Interviewer: The target is a bacterial plasmid stabilization protein: MYTIVVSHSAEKDLERLPNAILKRVVIAIDGLASEPRPSGCKKLKGEKEQLYRVRIGDYRIIYMIADKIQVVDIRRIRHRKEVYE

The starting nanobody, numbered sequentially, is: QVQLQESGGGLVQAGGSLRLSCAASGTIGSPNFMGWYRQAPGKERELVAGINREGTPFYADSVKSRFTISRDNAKNTVYLQMNSLKPEDTAVYYCAAKYWRGIAETYWGQGTQVTVSS

Designer: Every structure and binding outcome here is a computed prediction, not a measurement.

Interviewer: How would you describe the impact of K98E/I103P on binding?

Designer: Strongly negative, the model predicts. In the parent's CDR3, Lys98 forms a salt bridge with target Asp30 and rests on Val26, while Ile103 lies against target Thr3. The candidate has no reliable pose. Glutamate could repel Asp30 and proline could distort the loop, so either may be responsible.

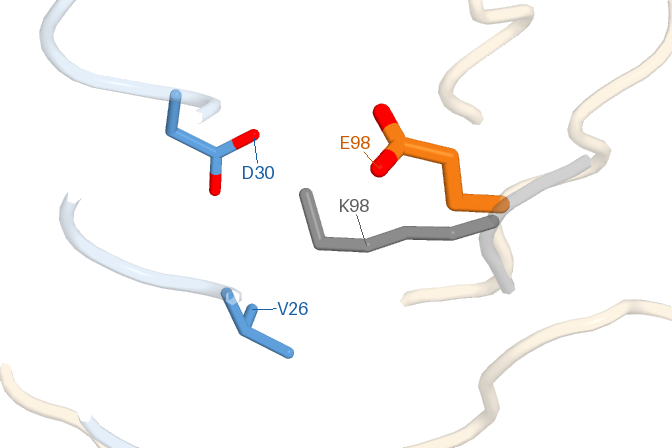
K98E overlaid on the parent's pose near Val26 and Asp30, with the old side chain gray, the new orange and target residues blue. Each close-up shows one of several predicted models, with close polar atoms joined by dashes; some don't hold up in repeat predictions, and the text doesn't count them.

Interviewer: Which direction does binding move with P57A/I103G?

Designer: Sharply downward, by prediction, with no dependable pose. Pro57 in CDR2 only grazes target Asn19, and glycine removes the side chain that meets Thr3. Both edits could loosen their loops.

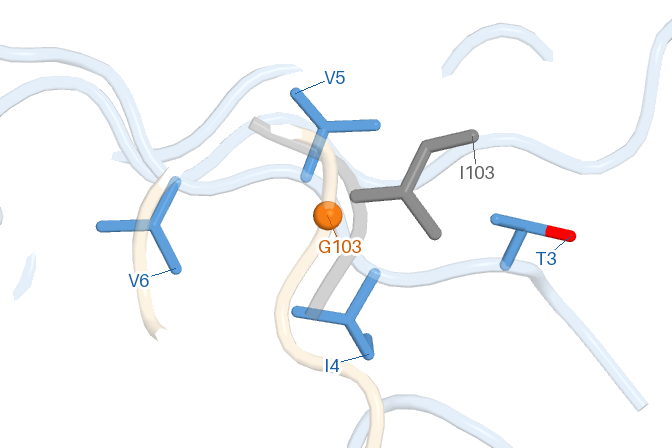
I103G beside target Thr3 through Val6.

Interviewer: Does F58Y/R101P reduce affinity?

Designer: Yes, predicted affinity falls steeply, and the pose becomes uncertain. The parent's Phe58 lies on target Leu22 and Lys23, and its Arg101 pairs with target Glu11. Tyrosine adds a hydroxyl to a greasy contact while proline removes a charge; their effects can't be separated.

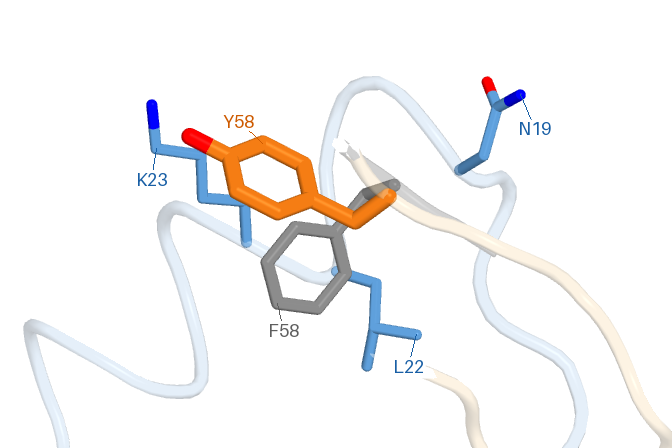
F58Y overlaid on the parent's pose near Asn19, Leu22 and Lys23.

Interviewer: Could R53L/G102L boost binding?

Designer: No, it is expected to weaken it greatly, and no convincing complex emerges. Arg53 in CDR2 gives up salt bridges to target Glu11 and Glu15. The parent's Gly102 hydrogen-bonds backbone to backbone with target Val6, where a leucine may not fit.

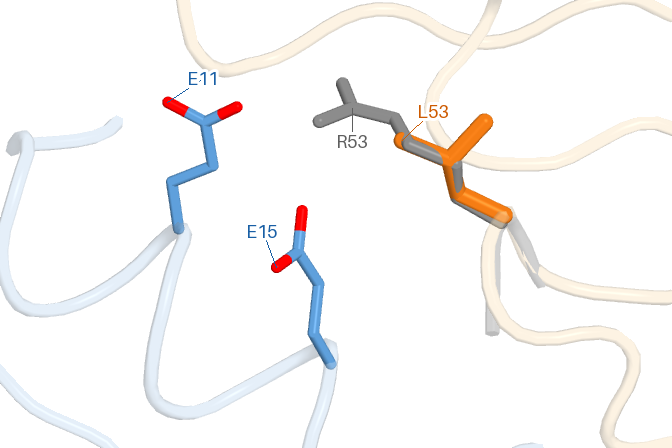
R53L overlaid on the parent's pose near Glu11 and Glu15.

Interviewer: Tell me if N32Y compromises binding.

Designer: Yes, severely, in the model. Asn32 in CDR1 nestles against target Glu11 and hydrogen-bonds to it. Tyrosine leaves the pose unresolved, perhaps because its ring can't reproduce that short polar contact.

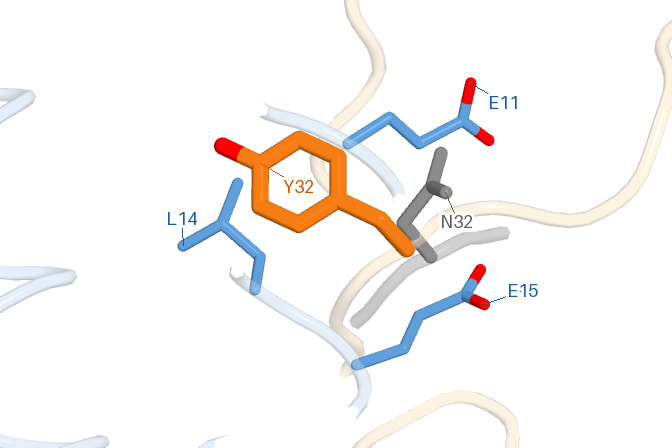
N32Y overlaid on the parent's pose near Glu11, Leu14 and Glu15.

Interviewer: What impact does I103M have?

Designer: A negligible one, by prediction. Methionine rests on target Thr3 as isoleucine does, suggesting some freedom among hydrophobic side chains. The parent keeps isoleucine.

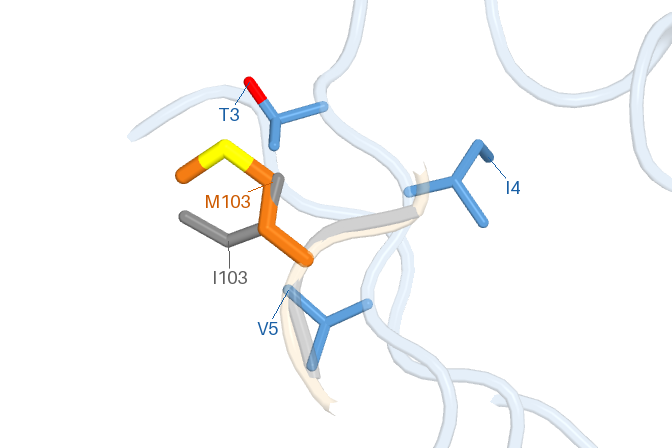
I103M beside target Thr3, Ile4 and Val5.

Interviewer: Which way does binding go with F33P?

Designer: Far downward, the model says, and it can't place the binder with confidence. Phe33 in CDR1 covers Val26 on a target helix. Proline has less reach and no backbone NH, so it may disturb both packing and loop shape.

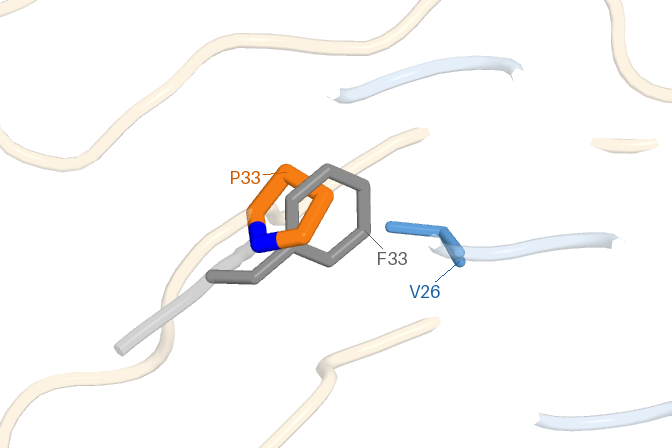
F33P beside target Val26.

Interviewer: Does W100Y/I103Q lower affinity?

Designer: Yes, predicted affinity decreases, and the pose is doubtful. Trp100 in CDR3 sits on the target's hydrophobic Val6, Leu14 and Val26. The candidate shrinks that ring and also puts a polar amide by Thr3, so the cause is ambiguous.

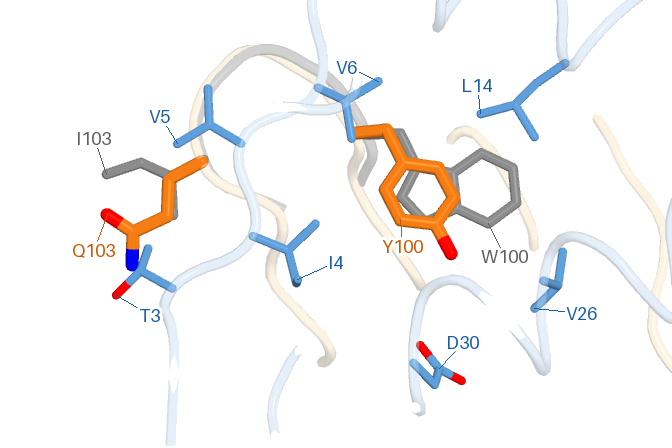
W100Y/I103Q near target Thr3 through Val6, Leu14, Val26 and Asp30.

Interviewer: Could R101F/G102D strengthen binding?

Designer: No, a large loss is predicted, without a trustworthy pose. Phenylalanine can't replace Arg101's salt bridge to target Glu11, and aspartate brings bulk and negative charge to the backbone pairing with target Val6. Either could be costly.

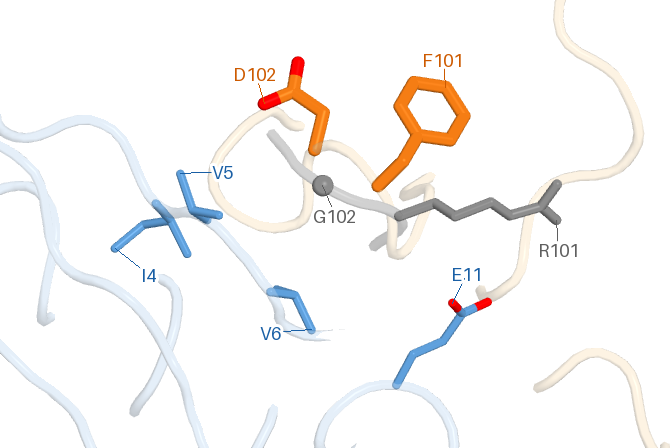
R101F/G102D overlaid on the parent's pose near Ile4, Val5, Val6 and Glu11.

Interviewer: Tell me whether R53G/E54L compromises binding.

Designer: It doesn't; predicted binding strengthens, and this becomes the parent. Gly53 makes no lasting target contact, so Arg53's salt bridges are dispensable here. Leu54 still lies against target Glu15, without Glu54's like charge. Relieving that repulsion plausibly helps, though neither edit appears alone.

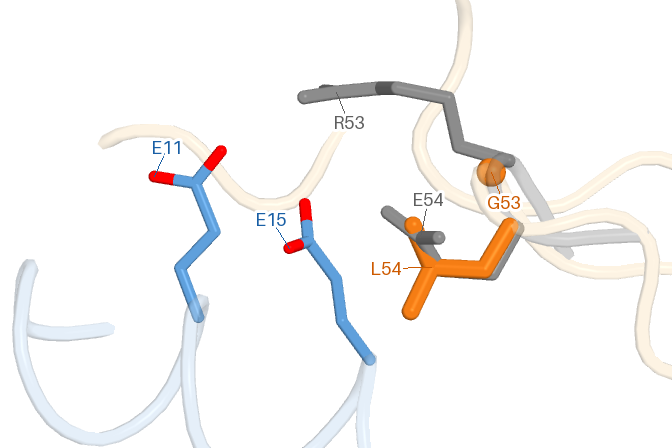
R53G/E54L near target Glu11 and Glu15.

Interviewer: How would you describe the impact of F33L?

Designer: Positive, by prediction, and it carries forward. Leucine keeps the contact with target Val26, which the binder's Phe58 now reaches too. Target Lys23 gains a hydrogen bond from Tyr59's backbone and a salt bridge with framework Asp61. The smaller side chain may let the binder settle closer.

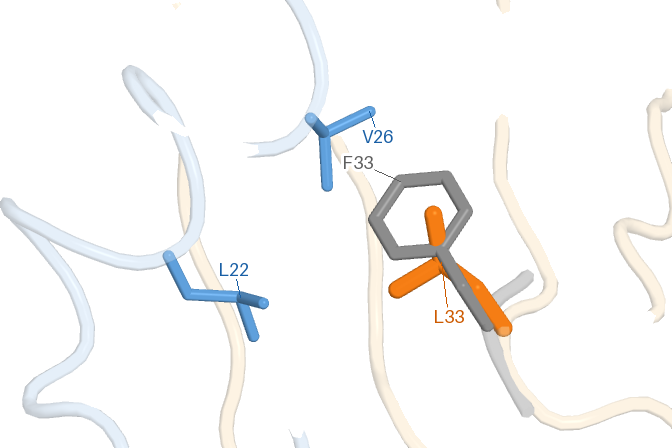
F33L beside target Leu22 and Val26.

Interviewer: Which direction does N32F/F58Y take binding?

Designer: Steeply downward in the model, with no settled pose. Phe32 can't make Asn32's hydrogen bond to target Glu11, echoing N32Y. Tyr58 alters the ring over target Leu22, Lys23 and Val26, but its own effect remains unknown.

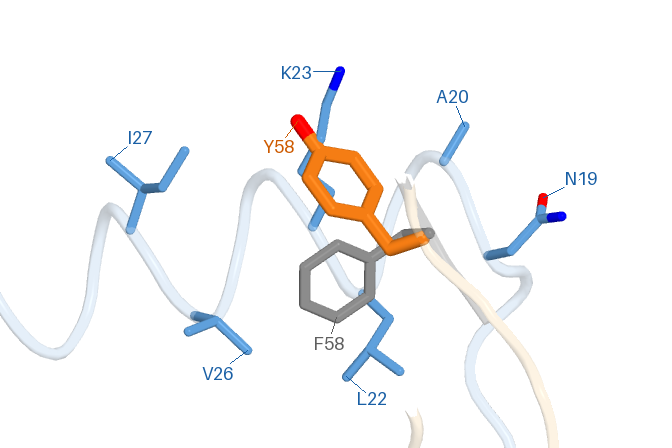
F58Y overlaid on the parent's pose near Leu22, Lys23 and Val26.

Interviewer: Does L33I reduce affinity?

Designer: No, predicted affinity increases, making this the parent. Ile33 only brushes target Val26, and the binder's Ile103 leaves Thr3, while its Trp100 gains contact with target Ile29. Those shifts don't clearly explain the improvement.

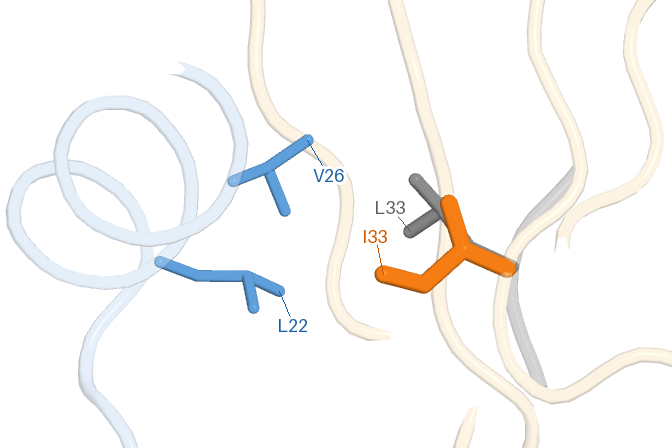
L33I beside target Leu22 and Val26.

Interviewer: Could N32D boost binding?

Designer: No, computed binding drops sharply. Aspartate is about asparagine's size, but the hydrogen bond to target Glu11 gives way to neighboring negative charges. Together with the aromatic edits, this suggests the position needs a compact hydrogen-bond donor.

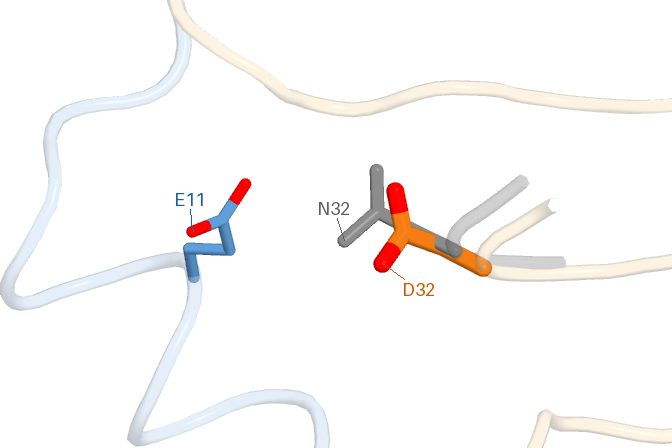
N32D beside target Glu11.

Interviewer: Tell me if F58R compromises binding.

Designer: Yes, heavily, by prediction, and the pose is no longer credible. Phe58 spreads over target Leu22, Lys23 and Val26. Arginine probably covers that greasy surface poorly, and it brings positive charge near Lys23.

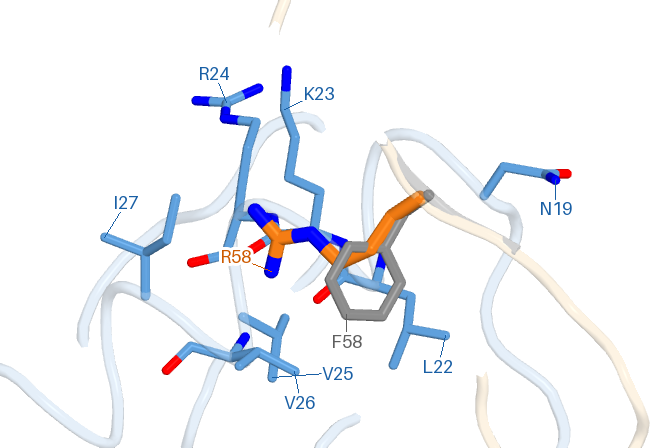
F58R overlaid on the parent's pose near Leu22, Lys23 and Val26.

Interviewer: What is the impact of L54R/W100Y?

Designer: Positive, the model predicts, and both edits join the parent. Arg54 lies against target Glu15, a suitable charge match although no salt bridge appears. Tyr100 loses Trp100's contact with target Val26 but keeps Val6, Leu14, Ile29 and Asp30, adding a hydrogen bond to Asp30. Elsewhere in the binder, Ile33 regains Val26 as Lys98 leaves it, and Asn52 hydrogen-bonds to Glu15's backbone. Neither edit can take sole credit. The earlier loss with W100Y may reflect I103Q or the different parent.

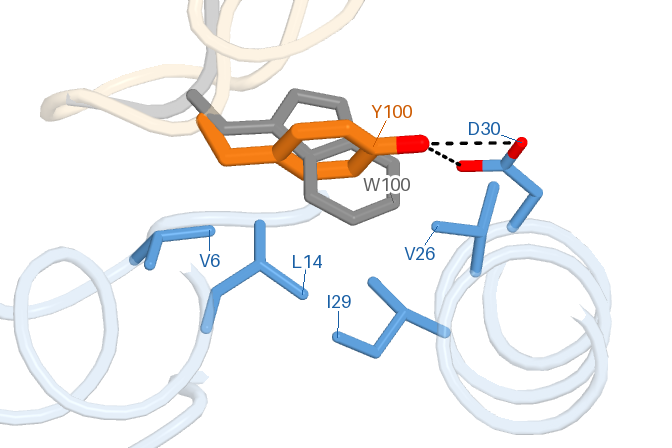
W100Y among target Val6, Leu14, Val26, Ile29 and Asp30.

Interviewer: Which way does binding move with K98I/R101A?

Designer: A long way down, by prediction. The salt bridges to target Asp30 and Glu11 both vanish, leaving only glancing contacts from Ile98 and Ala101. The binder's Asn52 and Tyr100 lose their hydrogen bonds too. Ile33 picks up target Leu22, apparently too little to compensate.

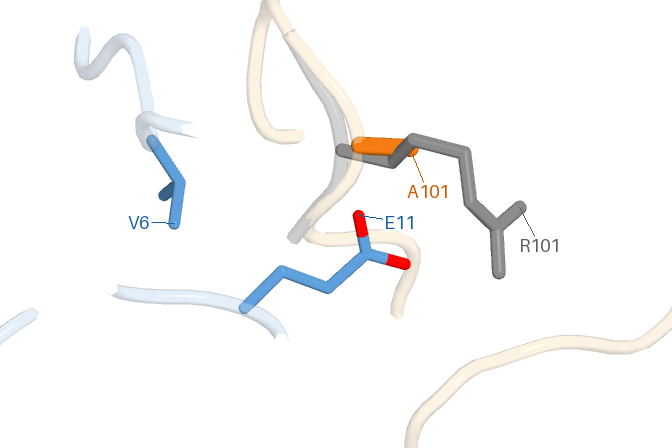
R101A near target Val6 and Glu11.

Interviewer: Does Y100S reduce affinity?

Designer: Yes, predicted affinity plunges, and no firm pose remains. Serine keeps a hydroxyl, but is probably too short to cover target Val6, Leu14 and Ile29 or reach Asp30 as tyrosine does.

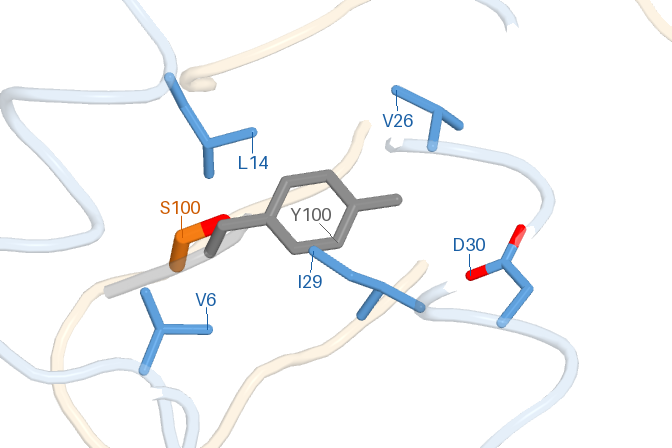
Y100S among target Val6, Leu14, Val26, Ile29 and Asp30.

Interviewer: Which design comes out best?

Designer: The one carrying F33I/R53G/E54R/W100Y, predicted to bind far better than the start, with a confidently modeled interface: QVQLQESGGGLVQAGGSLRLSCAASGTIGSPNIMGWYRQAPGKERELVAGINGRGTPFYADSVKSRFTISRDNAKNTVYLQMNSLKPEDTAVYYCAAKYYRGIAETYWGQGTQVTVSS

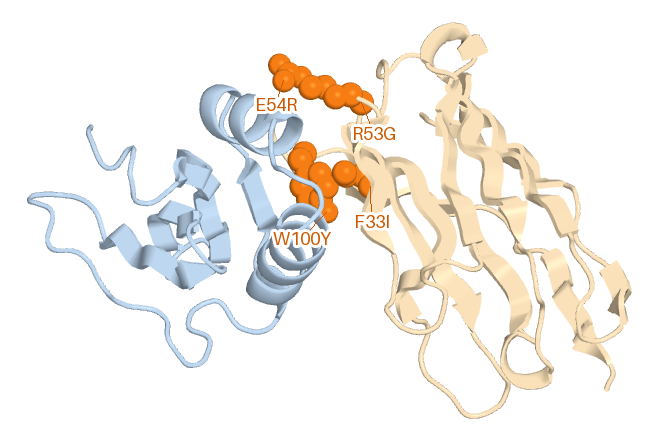
The final complex, with the target pale blue, the binder pale orange and side chains that differ from the start as orange spheres.

Interviewer: What does this target want from a binder?

Designer: The predictions favor hydrophobic packing flanked by matched charges. An aromatic ring at binder position 100 covers target Val6, Leu14 and Ile29, with tyrosine also bonding to Asp30. Phe58 covers the target helix at Leu22, Lys23 and Val26, and position 33 does best with a branched aliphatic residue, especially isoleucine.

Around that core, they favor the binder's Lys98 opposite Asp30, Asp61 opposite Lys23, and Arg101 and Asn32 at Glu11. Position 54, facing target Glu15, fares better in designs with leucine or arginine than with glutamate, alongside glycine at 53. The binder's Gly102 and Ala104 pair through their backbones with the target strand at Val6 and Ile4, and position 103 accepts isoleucine or methionine.

They disfavor an acid or aromatic ring at 32, proline at 33, arginine at 58 and a side chain as small as serine at 100. Replacing Lys98, Arg101 or Gly102 also looks risky, though that evidence comes only from paired edits.